# Mutating a minibinder against an MBL fold metallo-hydrolase

The target is an MBL fold metallo-hydrolase from Chloroflexota.

Target sequence: MKLELYPNVHLVEKVRGCNCYLVARPELSVIDTGISGQAKVILNYISTLGLDPLDLRRIFLTHHDIDHIGSAAELQKLTGAEVCMHPADADCVVGKAKRRPFWKNWLSSLATALKKLQTPEINCLVHDGETIGAIQVIHTPGHSAGSISLQYGSVLFVGDLVRGGSSLREAFFLADEDRTQVQASIRRICELDIEVICPGHGRVVFNASGKLRELVACWA

Starting binder: DDNPNESIEDKEDRELTPAEKADDKFYDRLDASYDKESKKLNKKIAKTKSDKEKKKLQKELDGKFALYYIIGKLLLWFGDDEQLEKIFLDN

A model of the two together, with the target as the first chain:
Amino acid sequence: MKLELYPNVHLVEKVRGCNCYLVARPELSVIDTGISGQAKVILNYISTLGLDPLDLRRIFLTHHDIDHIGSAAELQKLTGAEVCMHPADADCVVGKAKRRPFWKNWLSSLATALKKLQTPEINCLVHDGETIGAIQVIHTPGHSAGSISLQYGSVLFVGDLVRGGSSLREAFFLADEDRTQVQASIRRICELDIEVICPGHGRVVFNASGKLRELVACWA
Amino acid sequence: DDNPNESIEDKEDRELTPAEKADDKFYDRLDASYDKESKKLNKKIAKTKSDKEKKKLQKELDGKFALYYIIGKLLLWFGDDEQLEKIFLDN
């Protein structure tokens, strides 16, 4: 069953590792790619919508964790899509910088050795405030230095800034690089008029502005 | 006010795969377990006079849950549906 969350916005079914989202118009785009081995799942889903998988133009990566970037290289190879990422996290993906917390580097090495994790070519570096197609990039660091959120109309794709569920929750704090930055980033997005939050893990959150304010209120 | 809620709710109503269900269950258990053990730790810290011992106890709890998190993520990433059902979904 196909899940359309908002006009032209879909949760891609059966992707392992993280929630993978699709924006169908104006440029066919995906947001995160799960663990390695999910490229065919993503392309098959595009086909079930009556769209051509070879029209995939952009792969947005919210951050450098291997359960989000895992199928980007294969998806790029099969489609020619541009891979878009903030430079601070792109440096980690291409080996110019180390991930934080440090155990994430060991998981990356393990995934490369055992599951053939491939490095995509990051050919679309994105920064705070840029708009690509109808998608606005917002730099929301803390989970990683280069974590971004992506706004499409009233929908915000937040990666691991928050987890979804019956209420919004912060990521598990031992997985964050800098919790103070996470909280600052959440306060920043709290000012946006957002109907739907699409997190990297957990369920999609509707009536999002109220729930964001509830989360922030718990910190006082 | 009337019709938007029906459309949004219908879009969320799908059957999750075992892997998706296991992911949700993992985070629920992680949060619940950490909250429970943290409350036990706070009671023990309240009885402890040494700041060094308080820090040691907190570090041990955090280390335990860091390991729990890493192992859980590895299981979620590499387990098949049958394994994930057994580990996370069978009570």

Every structure and outcome here comes from computational prediction, with nothing measured in an experiment.

1. What do K11L/Y27W, in the binder's first two helices, do? The pair is predicted to be neutral. L11 settles against target L5 and F206, where lysine had no lasting contact, while W27 lies against target R163 and H201 just as tyrosine did. The extra hydrophobic contact brings no evident gain, so the starting design remains the baseline.

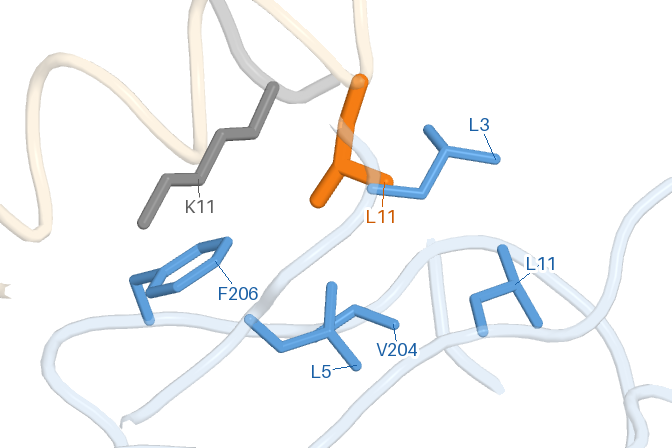
K11L near target L3, L5 and F206, with the old binder overlaid on the new pose (old side chain gray, new orange, target blue). Here and below, any dashes link polar atoms that lie close in one sampled model; the text counts only contacts that most of the models share.

2. How does E12M/F78G, in helices 1 and 3, fare? Predicted affinity decreases. M12 reaches target F206, but G78 gives up the ring that rested on target K115, and binder L74 and W77 both lose target L107. Glycine may loosen this end of helix 3, although neither mutation is tested alone. Both are dropped.

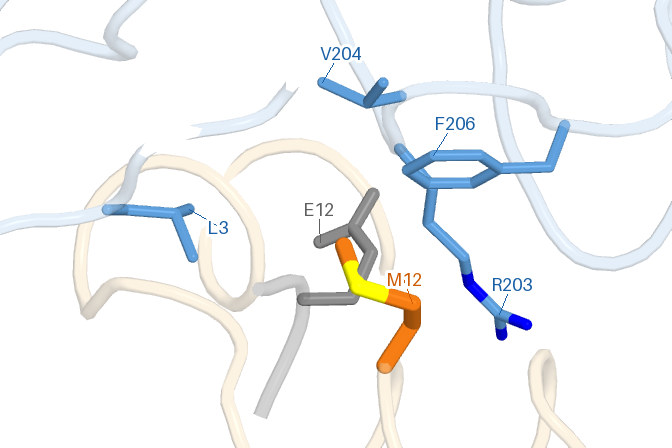
E12M beside target L3, R203, V204 and F206.

3. What happens with L16E/F65D, in a loop and helix 3? This is predicted to diminish binding sharply, and no reliable bound structure emerges. L16 only grazed target R203, whereas F65 sat against target F172. Putting a charge beside that aromatic ring is the likelier problem, and the baseline stands.

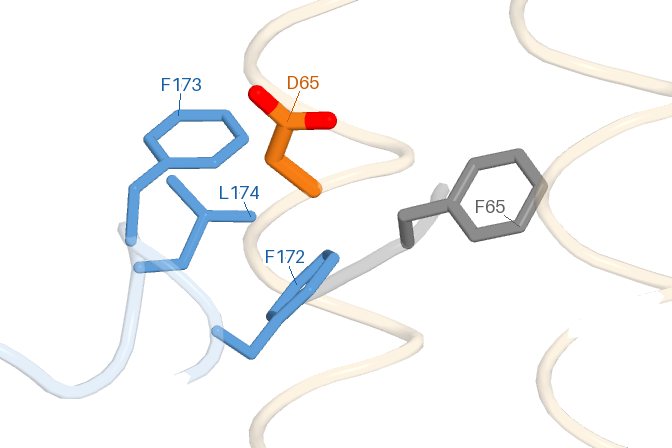
F65D overlaid on the earlier design's pose, with target F172, F173 and L174.

4. How do the helix 3 mutations Y69N/K73Q compare? They are expected to reduce affinity and are not kept. The binder shifts, and N69 hydrogen-bonds to the backbone of target L174 and A175 but loses tyrosine's contact with target F172. Q73 replaces a salt bridge to target D67 with a hydrogen bond. The new polar contacts apparently fail to repay the lost ring and charge.

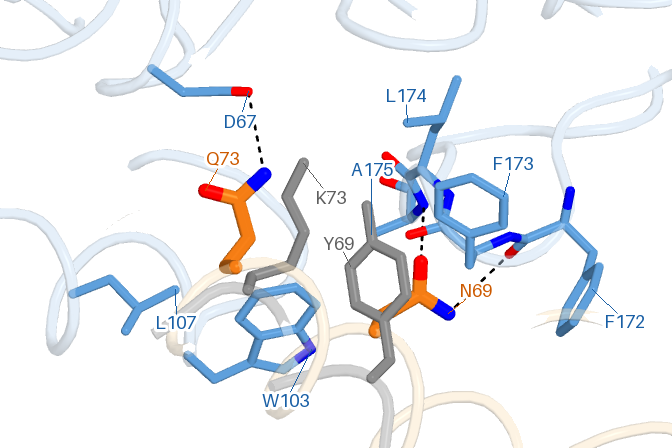
Y69N/K73Q among target D67, W103, F172, L174 and A175.

5. What about Y34R/I70Q, in helices 2 and 3? The pair is predicted to be strongly deleterious, and it is discarded. The binder can no longer be placed with confidence. Y34 had rested on target F172 and F173, and I70 on target W103, so this aromatic surface probably prefers nonpolar partners.

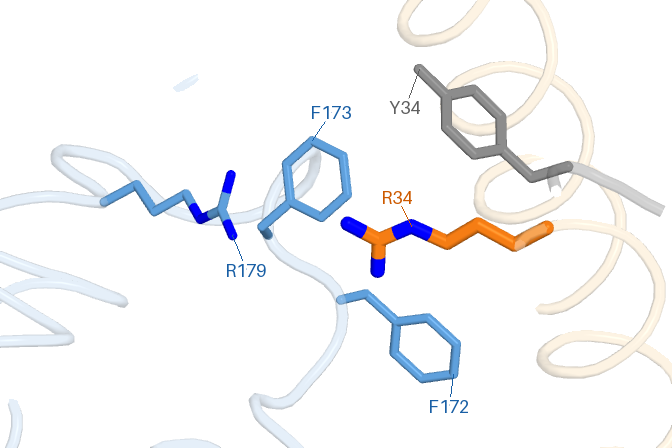
Y34R with target F172, F173 and R179.

6. Where does R14L/Y69R, in helices 1 and 3, lead? Predicted affinity decreases steeply, leaving the baseline in place and no dependable pose to inspect. R14 had touched target L3 and L11, while Y69 lay among target W103, F172 and A175. As in round 4, losing the tyrosine is a plausible cause, though the accompanying mutation may contribute.

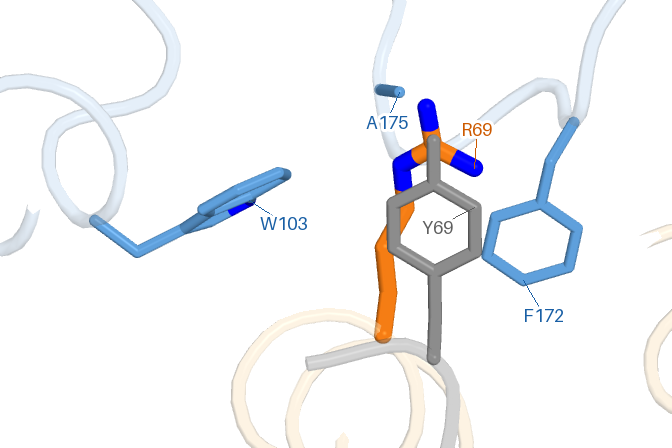
Y69R with target W103, F172 and A175.

7. Does Y34F/I70A, in helices 2 and 3, make a difference? Predicted affinity is essentially unchanged, so neither mutation is adopted. F34 retains target F172 and F173, and A70 still reaches target W103. Set against round 5, this suggests that nonpolar character matters more here than the tyrosine hydroxyl or the bulk of isoleucine.

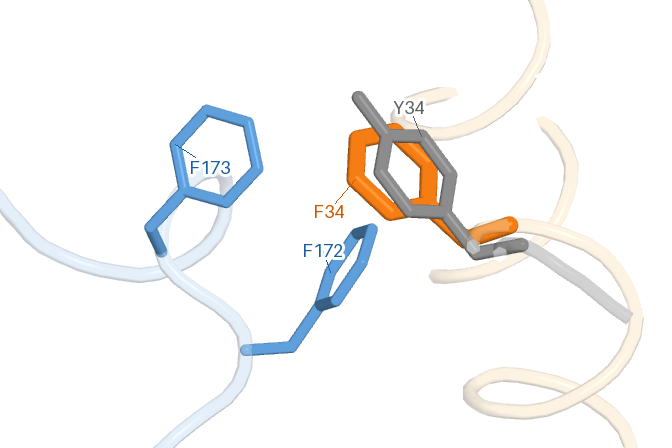
Y34F beside target F172 and F173.

8. What comes of F65W/L84K, in helices 3 and 4? The effect is predicted to be neutral, and the baseline stays. W65 keeps the contact with target F172, consistent with an aromatic ring suiting that spot. K84 brings a positive charge near target R16, and binder D81 loses its salt bridge to that arginine. A new backbone hydrogen bond from binder W77 to the same residue may compensate.

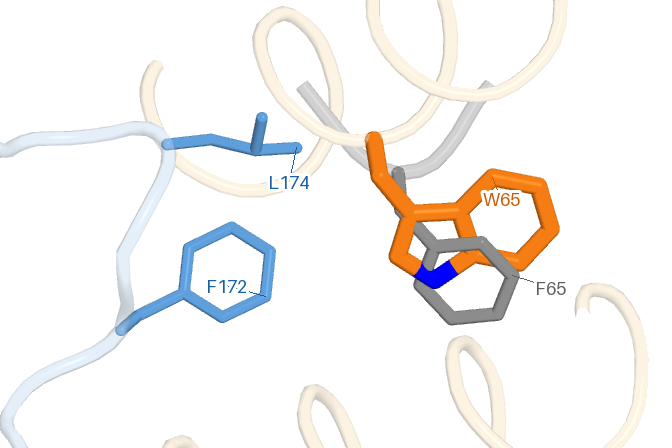
F65W beside target F172 and L174.

9. How does the binder respond to K11E/A66G, in helices 1 and 3? Binding is expected to stay about the same, and the pair is set aside. E11 meets target L3, while G66 only brushes target L174, as alanine did. Position 11 appears permissive, having now accepted positive, nonpolar and negative side chains.

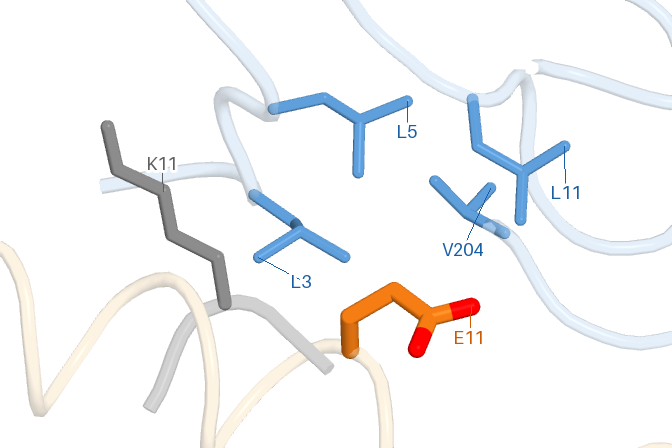
K11E near target L3, L5, L11 and V204, with the old binder overlaid on the new pose.

10. What do E15R/D24N, in helices 1 and 2, do? They are predicted to boost binding and become the baseline. Direct contacts do not explain this: position 15 has no consistent partner before or after, and N24 merely skims target G202. Elsewhere, binder D28 gains a salt bridge to target R163, and binder E20 a hydrogen bond to the backbone of target K14, so the benefit may be indirect.

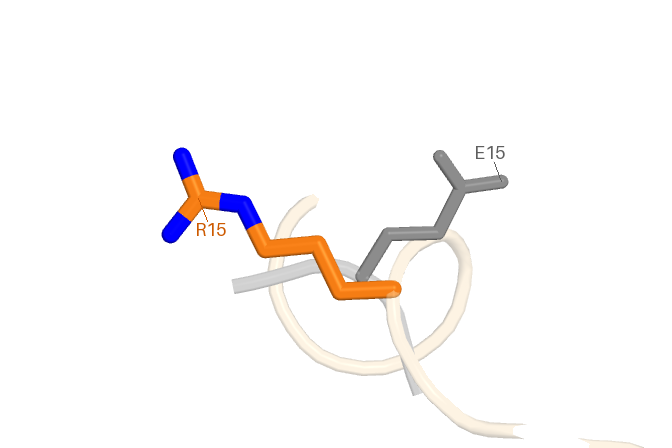
E15R, with no target residue close enough to draw.

11. How does D31N/L84E, in helices 2 and 4, fare on this baseline? It is expected to reduce affinity greatly and is dropped. N31 forfeits salt bridges to target R163 and R169. E84 forms one with target R16, but binder A19 loses that arginine and binder F65 loses target F172. Either the missing charge or a rearrangement around R16 could be responsible.

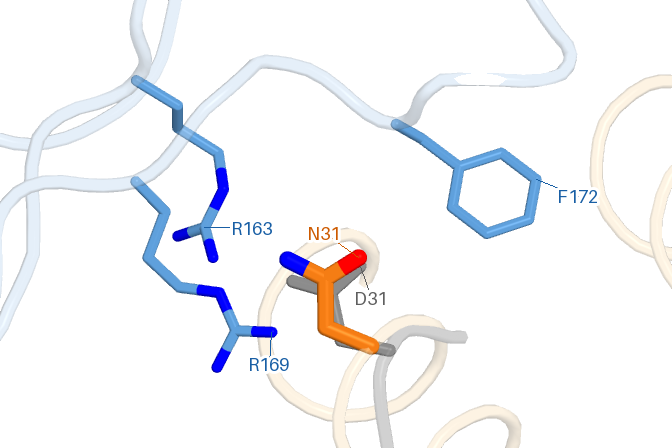
D31N with target R163, R169 and F172.

12. What happens with K73N/L75Q in helix 3? Predicted affinity decreases drastically, with no trustworthy bound arrangement, and the baseline holds. L75 had no regular target partner, whereas K73 paired with target D67. Both variants that replace this lysine fare poorly, which points to the salt bridge without isolating it.

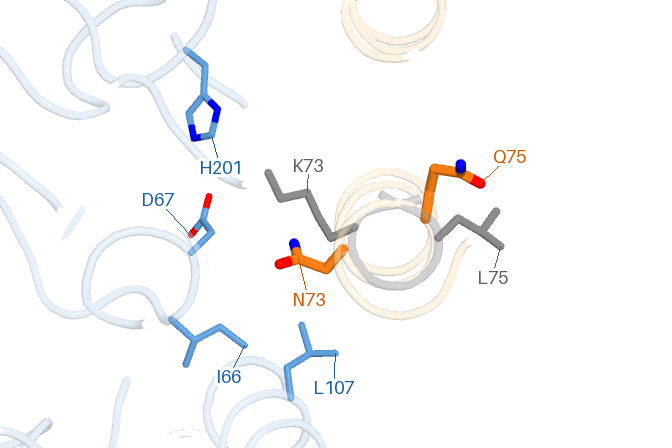
K73N/L75Q with target I66, D67, L107 and H201.

13. What if D31N takes a helix 3 partner, as D31N/L75I? This combination is predicted to be neutral and is not carried forward. I75, like leucine, makes no lasting target contact. N31 again loses both salt bridges but stays against target R169, which binder D35 now pairs with. A neighboring acid can apparently cover for D31, so D31N alone seems insufficient to explain round 11.

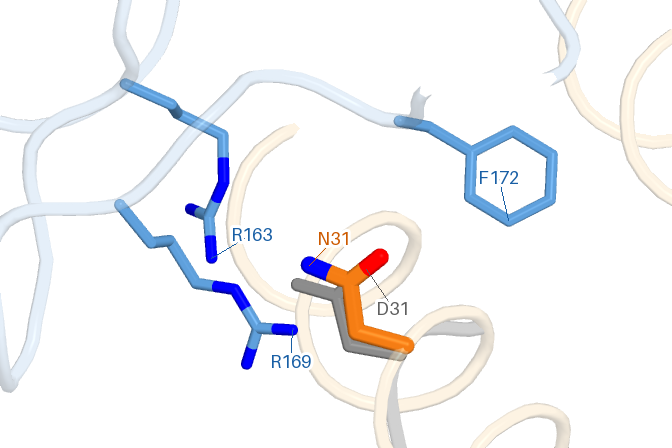
D31N beside target R163, R169 and F172.

14. Where does E12I/G79L, in helix 1 and the loop after helix 3, lead? Predicted affinity increases, and both mutations join the baseline. I12 trades a salt bridge with target R203 for nonpolar contact with target L3 and F206, and binder I8, E9 and K11 settle onto the same patch. L79 keeps glycine's backbone hydrogen bond to target R16. Better seating of helix 1 is a likely explanation, though L79 may also help.

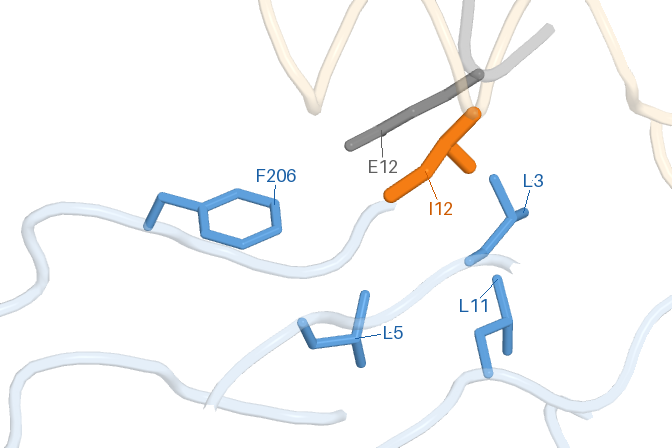
E12I near target L3, L5, L11 and F206, with the old binder overlaid on the new pose.

15. What comes of D1Q/Y27F, at the N terminus and in helix 2? Expected affinity hardly moves, and the baseline stays. Q1 lets go of target M1, while F27 still lies against target R163 and H201. Together with round 1, this suggests that several aromatic rings serve at position 27.

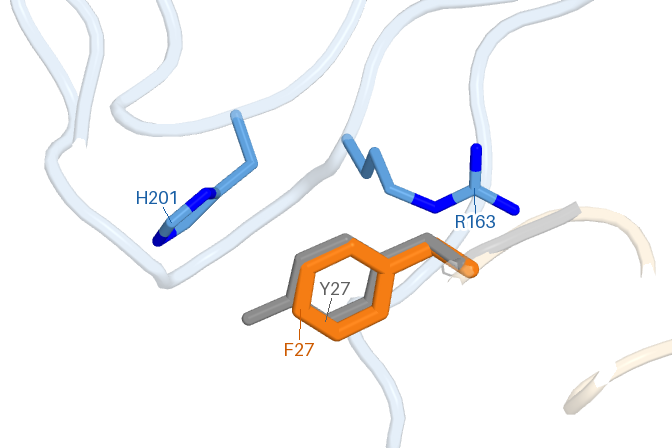
Y27F beside target R163 and H201.

The best design carries E12I/E15R/D24N/G79L from rounds 10 and 14. It is predicted to bind far better than the start, with a confidently modelled interface.

Final binder: DDNPNESIEDKIDRRLTPAEKADNKFYDRLDASYDKESKKLNKKIAKTKSDKEKKKLQKELDGKFALYYIIGKLLLWFLDDEQLEKIFLDN

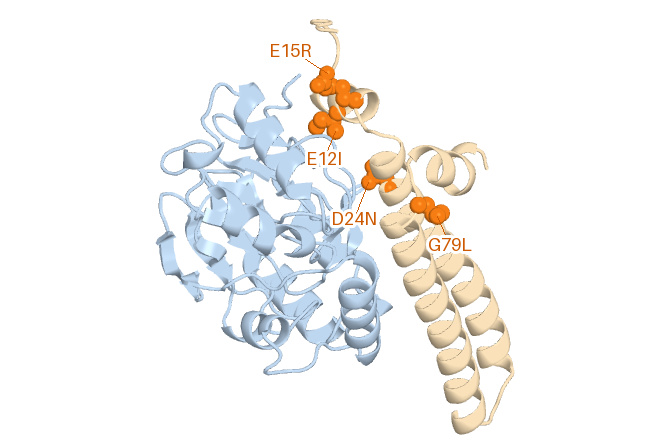
The final complex, with the target pale blue, the binder pale orange and the mutated side chains as orange spheres.

So what does this target want? The predictions favor aromatic rings at binder positions 34, 65 and 69 and a nonpolar residue at 70, near target W103, F172 and F173, although F65's contact does not persist in the final model. They also favor keeping binder K73 opposite target D67, and binder F78 against target L114 and K115.

On helix 2, the favored arrangement is an aromatic ring at 27, with acids among 28, 31 and 35 facing target R163 and R169. On helix 1, it is isoleucine at 12 against target L3 and F206. In the final model, binder R15 also pairs with target E13, N24 hydrogen-bonds to the backbone of target G202, and the backbone at 76 and 79 joins D81 in holding target R16.

The predictions argue against charged or small polar residues on the aromatic patch, glycine at 78, removing the charge at 73, and combining D31N with L84E. Because every mutation came in a pair, each single-position preference remains an inference.